User: The target is an antibiotic biosynthesis monooxygenase from an Acidimicrobiaceae bacterium: MQLIYFETVRDSHDNDDLHATAVADMRVLAEETDGFVQWRDRDEGLTYWGVVIFENEEAAVRWSTHPDHARIHNLAEGGLYASIRTIAFDSVRDKSYRDGA

The starting antibody Fv, with its heavy chain (HC) and light chain (LC) each numbered sequentially, is: VH: QVQLVQSGAEVKKPGSSVKVSCKASGGTFNKHLDGWVRQAPGQGLEWVGSVIPAYGITNYARKFQGRVTITADKSSNIAYMELTSLRFEDTAVYYCARAYFELIREISRYRYRGMDVWGQGTTVTVSS VL: QSALTQPPSASGSPGQSVTISCTGTYNGVRFFRFASWYQQHAGKVPKLMIFEVSERPSGVPDRFSGSKSGNTASLTVSGLQAEDEADYYCSSILSLFSPIVFGGGTKLTVL

Here is the predicted structure of the unmutated complex.
């Protein structure tokens, strides 16, 4: 699996709705990409961060290099974000517990 | 009950420009996208571009990039589409249409209602 | 640059059901989460019949229904009536900041 950590930082609350719209657009694009596994995020006011998980690097690259990924970013970016950070991780171990049975 | 009323038909020469207006009446507080869709004689519907007035964000079809400008005046509730360097193939009916959307912030999603309100259309004829 | 592919025509007799397909992807991703269908009678403005795949606006009869499967959205018109003779366009967006895409249209004839 590949996990992508993403973080955005804004200077003010003036564009809260635009930010929420851009995040929702990015989430739609991820969910409609073959190999999507999970999206989890957190709004900490002016810092917004999350993770998106894909089955493999090929799927994650389809999302991150999709023309509409850049379009959403560019249409919303004109002064919206003070910083944007992304980090890609490959899983080396995947374990889960289920209680019972 | 929002209504979209467009400006009247236009006859233009090749190389000139046209600016079509679209006035909304009936009041709306909901977030929306104002889209422009054209239909050449005997042809299908073709998206030209759109604006989200609340954000001032525009989006243009690639074939019109560089020739089209779409604006919205929130105070008057009027959207405009201007198409420059007109060609014979730009002869079409130009519609404005409105699509509402609603943010669902708790789950980072939105609803999208499609274009459920259409203007009456503006015929633009490009001839010598 | 994507196209939504619709059959150029469809037909049925009064009372029958007709299904119009709309097939495509947009830049390699699934494209029909926000599928819409528009009806256009000759000389009239388009009318929204279905949005978000299967939702009907107020005033649209329940004999119009929508669905999707894989890379195909479908409009089904049941209990076909003479007034259903029109052009039908599928449309979709990938997301709000993405282009709006229309299919080429299907001319529905009621025999």
């Amino acid at each position: 699996m590949q996990l992508i950590y993403f973080e955005t930082v804004r200077d003010s609350h003036d564009n809260d709705d635009l930010h929420a719209t851009a995040v929702a657009d990015m989430r739609v694009l991820a969910e409609e990409t073959d190999g999507f596994v999970q999206w989890r995020d957190r709004d900490e006011g002016l810092t917004y961060w999350g993770v998106v998980i894909f089955e493999n690097e090929e799927a994650a690259v389809r999302w991150s290099t999709h023309p509409d990924h850049a379009r959403i970013h560019n249409l919303a970016e004109g002064g919206l974000y003070a910083s944007i950070r992304t980090i890609a991780f490959d899983s080396v171990r995947d374990k889960s517990y289920r209680d019972g049975a | 009950q929002v209504q979209l009323v467009q400006s009247g038909a236009e006859v233009k020469k090749p190389g000139s420009s046209v600016k079509v207006s679209c006035k909304a009446s009936g009041g709306t507080f909901n977030k929306h996208l104002d889209g422009w869709v054209r239909q050449a004689p005997g042809q299908g519907l073709e998206w030209v571009g759109s604006v989200i007035p609340a954000y001032g964000i525009t989006n243009y079809a690639r074939k019109f990039q560089g020739r089209v400008t779409i604006t919205a005046d929130k105070s008057s509730n009027i959207a405009y589409m201007e198409l420059t360097s007109l060609r014979f193939e730009d002869t079409a009916v130009y519609y404005c249409a409105r699509a509402y959307f609603e943010l669902i912030r708790e789950i980072s999603r939105y609803r999208y209602r499609g274009m459920d309100v259409w203007g009456q259309g503006t015929t633009v004829t490009v001839s010598s | 640059q994507s196209a939504l592919t619709q059959p150029p025509s469809a037909s049925g007799s009064p009372g029958q059901s007709v299904t119009i397909s709309c097939t495509g992807t947009y830049n390699g991703v699934r494209f029909f989460r926000f599928a819409s269908w528009y009806q256009q009678h000759a000389g009239k403005v388009p009318k929204l019949m279905i949005f978000e795949v299967s939702e009907r606006p107020s005033g649209v009869p329940d004999r119009f229904s929508g669905s999707k499967s894989g890379n195909t959205a479908s409009l089904t018109v049941s209990g076909l009536q003479a007034e259903d003779e029109a052009d039908y366009y599928c449309s979709s967006i990938l997301s709000l900041f993405s282009p709006i895409v229309f299919g080429g249209g299907t001319k529905l004839t009621v025999l």

Model: All structures and effects on binding here are a model's predictions, plausible but unmeasured.

User: What does HC Y55A + LC F34Y do?

Model: HC Tyr55 packs against target Asp17, Leu18 and Thr21, hydrogen-bonding to Thr21 and the Asp17 backbone; LC Phe34 touches target Val28. The design ranks far lower. Tyr34 keeps its contact, but Ala55 only grazes Leu18, making the lost tyrosine the likelier cause.

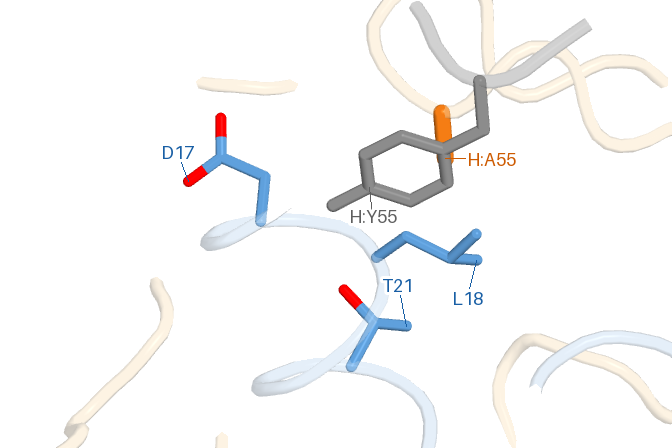
HC Y55A beside target Asp17, Leu18 and Thr21, with the old side chain gray, the new orange and the target blue. Here and below, any dashes link polar atoms that lie close in one sampled model; some don't hold up in repeat predictions, and the text doesn't count them.

User: And HC L103P + I107M?

Model: Leu103 rests on target Asp17, Ala20 and Thr21, while the Ile107 backbone bonds to target Arg27. The pair is predicted to be harmful. Met107 keeps that bond, but proline loses nearly all the packing and may constrain CDR-H3.

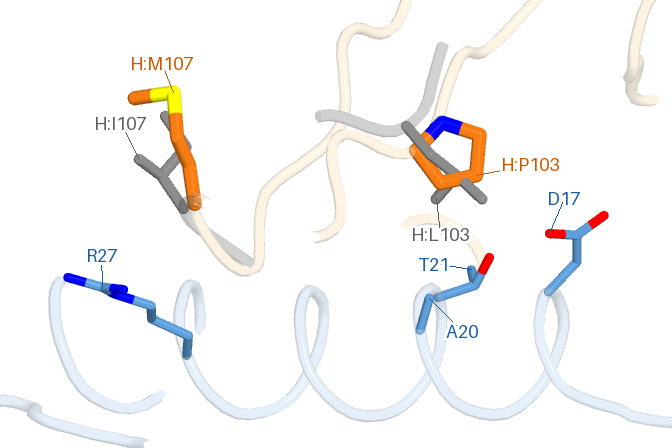
HC L103P + I107M with target Asp17, Ala20, Thr21 and Arg27.

User: What about HC I107E?

Model: Ile107 offers only that backbone bond. This change is predicted to boost binding and enters the working design. The bond persists, and LC Arg33 gains contact with target Glu31. An acid may suit the nearby Arg27, but no salt bridge appears to confirm it.

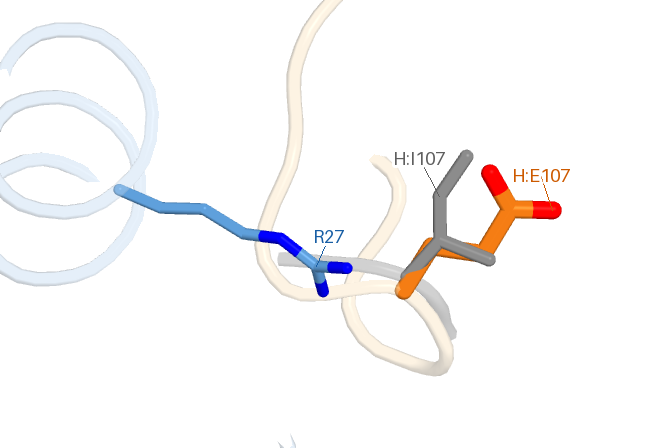
HC I107E with target Arg27.

User: How does LC Y26S + V29L fare?

Model: In CDR-L1, both residues touch target His66, and Tyr26 also reaches target Asp68. The design ranks lower. Leu29 adds target Thr33, but Ser26 holds no lasting contact, probably being too short.

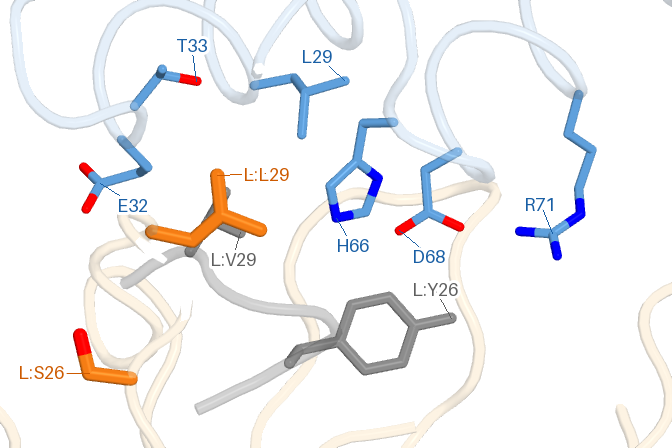
LC Y26S + V29L near target Thr33, His66 and Asp68.

User: And LC L96S?

Model: Leu96, in CDR-L3, lies against target Thr21 and bonds to target Asp25 through its backbone. Serine is predicted to diminish binding. It adds a hydrogen bond to Asp25 but leaves Thr21, suggesting that nonpolar packing is worth more here.

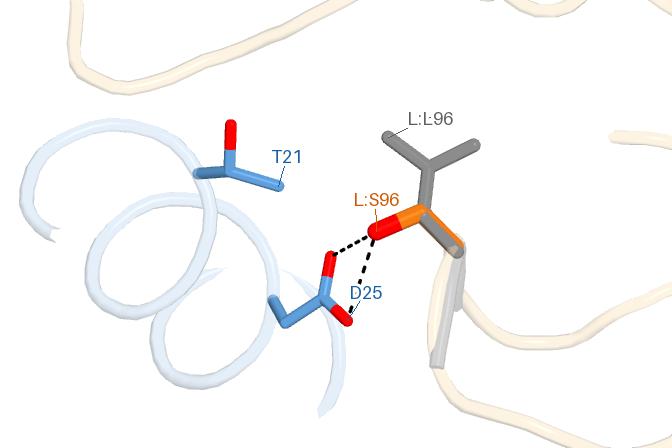
LC L96S with target Thr21 and Asp25.

User: What happens with HC N59R?

Model: Asn59, in CDR-H2, just brushes target Arg71. The change is predicted to be harmful. Arg59 presses against Arg71, and the two positive charges probably repel.

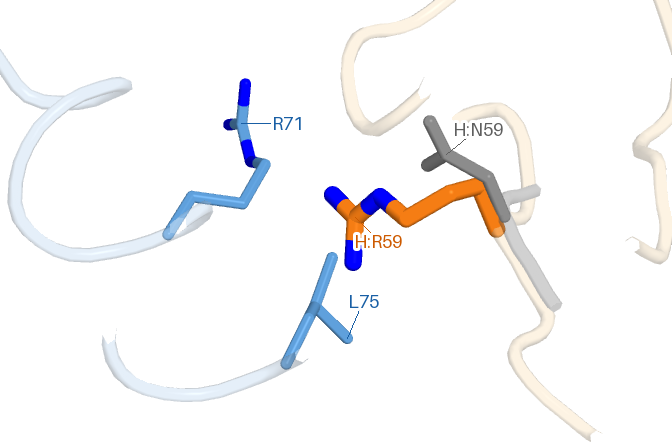
HC N59R with target Arg71 and Leu75.

User: How about HC Y55H + L103I?

Model: Both original residues pack against target Asp17 and Thr21. This design ranks far lower. His55 loses Thr21 and both of tyrosine's hydrogen bonds, while Ile103 loses Asp17. Either could weaken the hold on this helix.

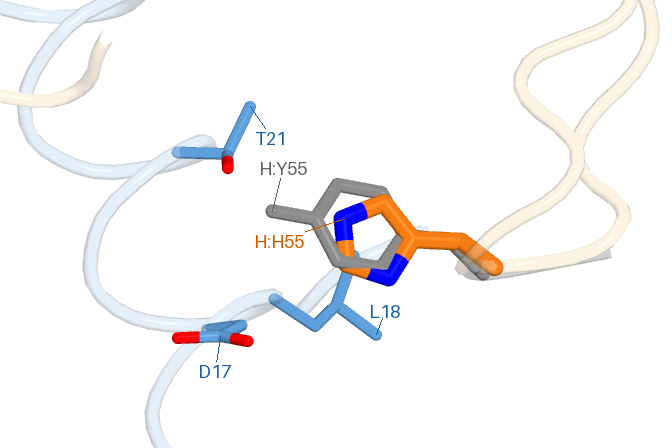
HC Y55H with target Asp17, Leu18 and Thr21.

User: And LC F34D + P99S?

Model: Phe34 covers target Val28, and Pro99 skims target Arg71. Binding is predicted to diminish sharply. Neither replacement keeps a stable contact, and HC Lys31 loses its salt bridge to target Asp17. Aspartate likely suits the nonpolar valine poorly, though losing proline may also loosen CDR-L3.

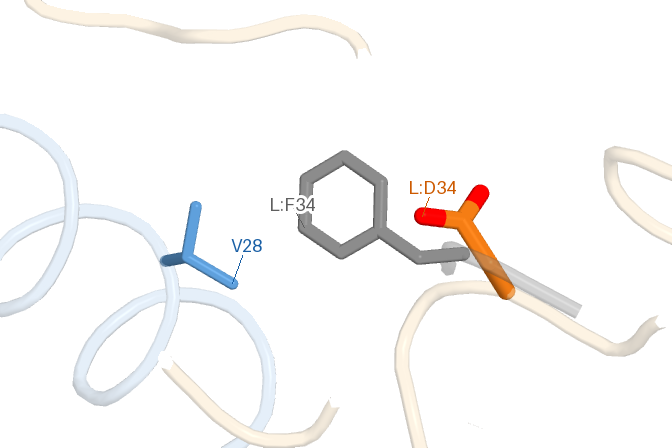
LC F34D with target Val28.

User: What does HC R105H + LC S95Y do?

Model: HC Arg105 forms a salt bridge with target Asp17, and LC Ser95 touches target Asp25. The design ranks lower. His105 makes a hydrogen bond instead. Tyr95 adds target Asp68 and Ile72, but LC Tyr26 loses its contacts. The lost charge pairing or crowding by the new ring could be responsible.

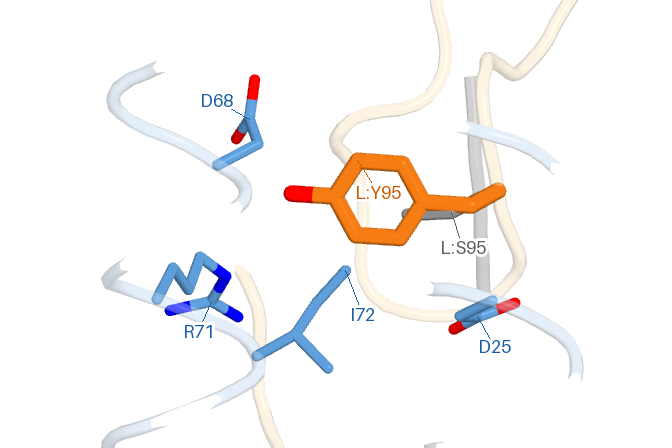
LC S95Y with target Asp25, Asp68, Arg71 and Ile72.

User: What about LC L96R?

Model: Leu96 supplies packing on target Thr21 and a backbone bond to target Asp25. Arginine is predicted to be very harmful. It forms a salt bridge with Asp25, but both original contacts vanish and HC Tyr55 shifts off target Asp17. The long, charged side chain seems to force a different pose.

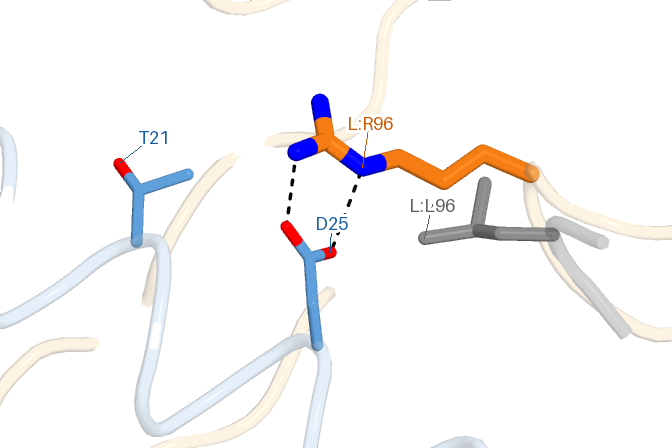
LC L96R with target Thr21 and Asp25, the old binder laid onto the new pose.

User: And HC Y55F + R109N?

Model: Tyr55 hydrogen-bonds to target Asp17 and Thr21; Arg109 lies against target Arg27 and pairs with target Glu31. The design ranks much lower. Phe55 retains the packing but has no hydroxyl for bonding, and Asn109 loses the salt bridge. Both polar losses plausibly matter.

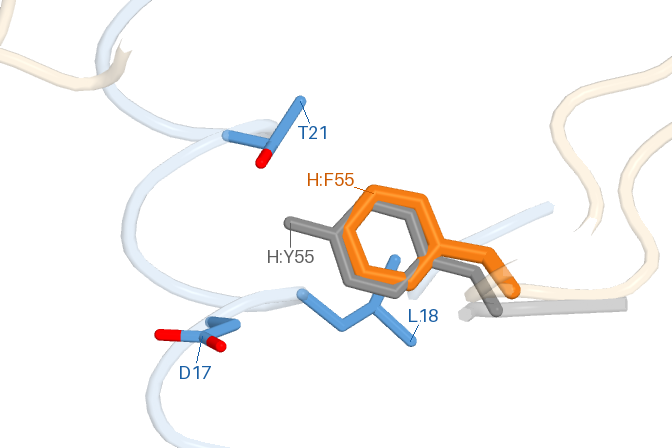
HC Y55F with target Asp17, Leu18 and Thr21.

User: How does LC F97W + P99I fare?

Model: Phe97 nestles among target Leu18, Thr21, Ala22, Ile72 and Leu75, its backbone bonding to target Asp25; Pro99 grazes target Arg71. The pair is predicted to diminish binding greatly. The model cannot place this antibody reliably, so oversized tryptophan or a reshaped loop are only guesses.

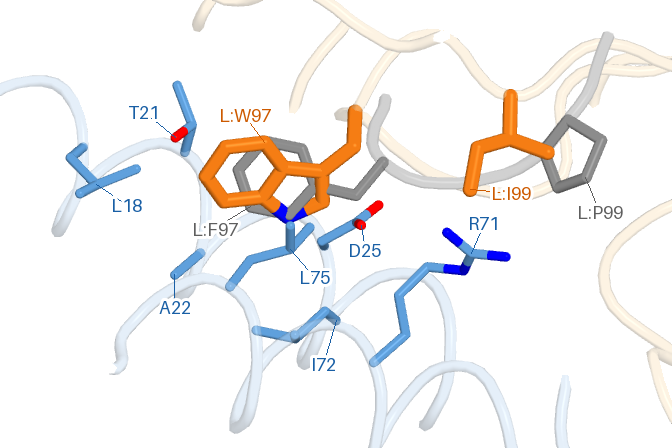
LC F97W + P99I near target Thr21, Ala22, Arg71, Ile72 and Leu75.

User: And HC I57V?

Model: Ile57 touches target Leu75. The change is predicted to be harmless, with no clear gain, so the working design keeps isoleucine. Valine still reaches Leu75, suggesting the extra carbon is dispensable.

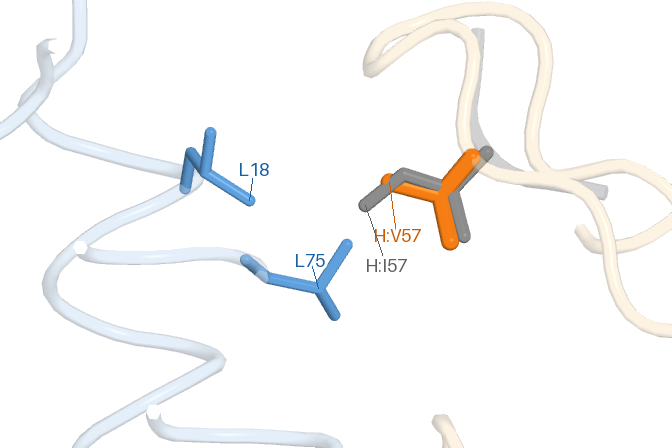
HC I57V with target Leu18 and Leu75.

User: What about LC Y26H + F97L?

Model: Tyr26 leans on target His66 and Asp68, and Phe97 fills the patch between target Leu18 and Leu75. This ranks higher and becomes the working design. His26 hydrogen-bonds to Asp68 and, through its backbone, to His66. Leu97 still covers target Thr21, Ala22 and Leu75. The added bonds may help, but neither change is tested alone here.

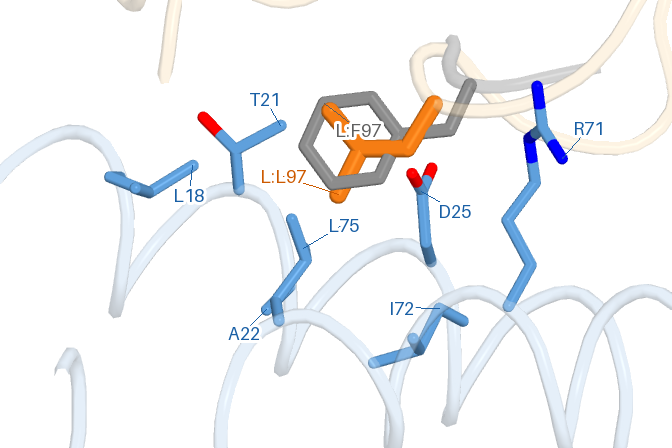
LC F97L with target Leu18, Thr21, Ala22, Ile72 and Leu75.

User: And HC E102V + LC S95L?

Model: HC Glu102 has no persistent target contact, and LC Ser95 touches only target Asp25. The pair is predicted to be helpful and joins the working design. Leu95 spreads across target Asp25, Val28, Leu29 and Asp68, although LC His26 loses its contacts. The broader nonpolar packing is the likely benefit, but Val102, still out of contact, could act indirectly.

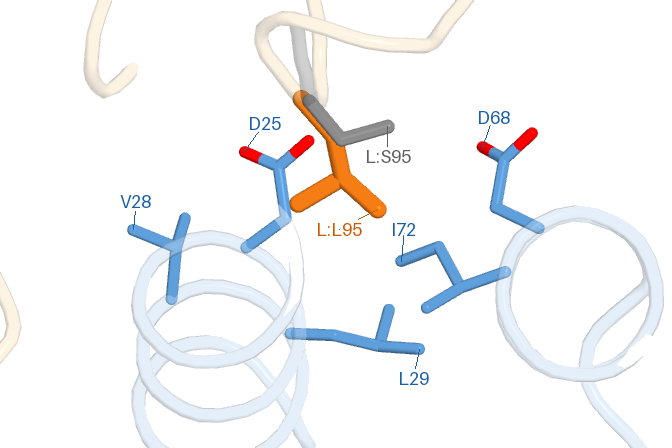
LC S95L with target Asp25, Val28, Leu29, Asp68 and Ile72.

User: What does the reversal LC L97F do?

Model: Leu97 now touches target Thr21 and keeps its backbone bond to target Asp25. The design ranks about level, so leucine stays. Phenylalanine adds target Ala22, Arg71 and Leu75, while LC Leu96 loses Thr21. Either residue apparently fits, hinting that His26 drove the earlier gain.

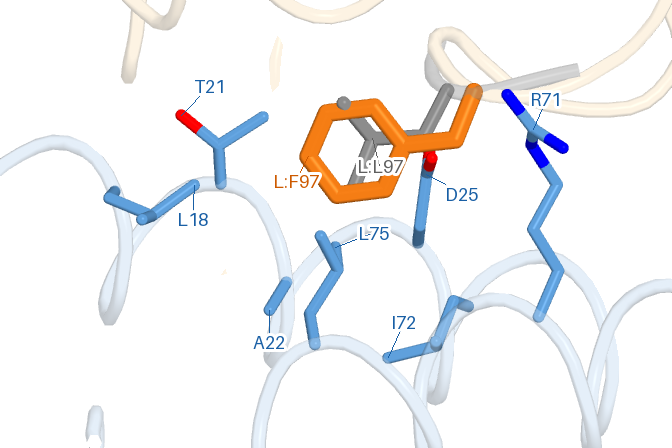
LC L97F with target Thr21, Ala22, Asp25, Arg71 and Leu75.

User: How about LC L95Y + S98Q?

Model: Leu95 covers target Asp25, Val28, Leu29 and Asp68, and Ser98 also touches Asp68. The pair is predicted to be strongly harmful. Tyr95 adds target Ile72 and a bond to Asp68, while Gln98 moves to target Arg71. LC Gly28 loses its backbone bond to target Asp34. The bulkier residues may displace CDR-L1, though the contacts give no clear explanation.

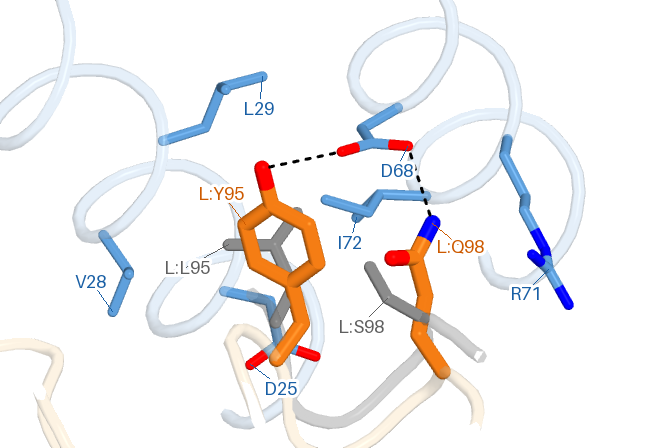
LC L95Y + S98Q with target Asp25, Val28, Leu29, Asp68, Arg71 and Ile72.

User: Which design is best overall?

Model: The one carrying HC E102V + I107E and LC Y26H + S95L + F97L ranks far higher than the start, with a confidently predicted interface: VH: QVQLVQSGAEVKKPGSSVKVSCKASGGTFNKHLDGWVRQAPGQGLEWVGSVIPAYGITNYARKFQGRVTITADKSSNIAYMELTSLRFEDTAVYYCARAYFVLIREESRYRYRGMDVWGQGTTVTVSS VL: QSALTQPPSASGSPGQSVTISCTGTHNGVRFFRFASWYQQHAGKVPKLMIFEVSERPSGVPDRFSGSKSGNTASLTVSGLQAEDEADYYCSSILLLLSPIVFGGGTKLTVL

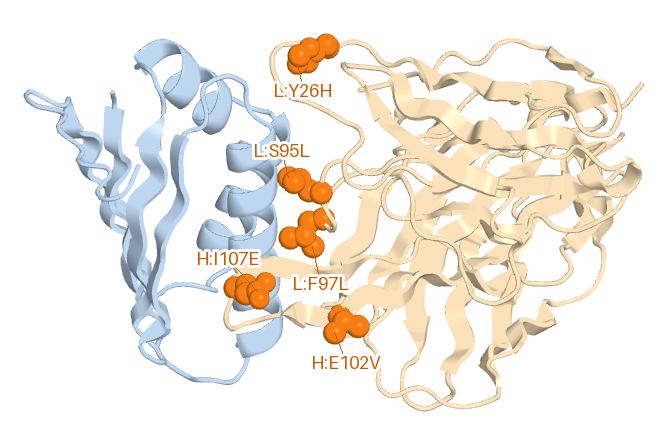
The final complex, with the target pale blue, the binder pale orange and changed side chains as orange spheres.

User: What does this target want from a binder?

Model: The predictions favor a grip along the target helix from Asp17 to Glu32. At its start, they favor HC Tyr55, which both packs and hydrogen-bonds, with HC Leu103 alongside. Along its middle, they favor nonpolar side chains: leucine at LC 95 and 96, leucine or phenylalanine at LC 97, and phenylalanine at LC 34. HC Tyr110 also sits there, untested.

Positive residues meet the target's acids: HC Lys31 and Arg105 at Asp17, and HC Arg109 with LC Arg30 and Arg33 around Glu31 and Glu32. Glutamate is preferred at HC 107, beside target Arg27.

The predictions argue against arginine facing target Arg71 and against trading LC Leu96 for a polar contact. Replacing HC Tyr55 or LC Pro99, or putting tyrosine at LC 95, also looks risky, though each appears only in paired changes.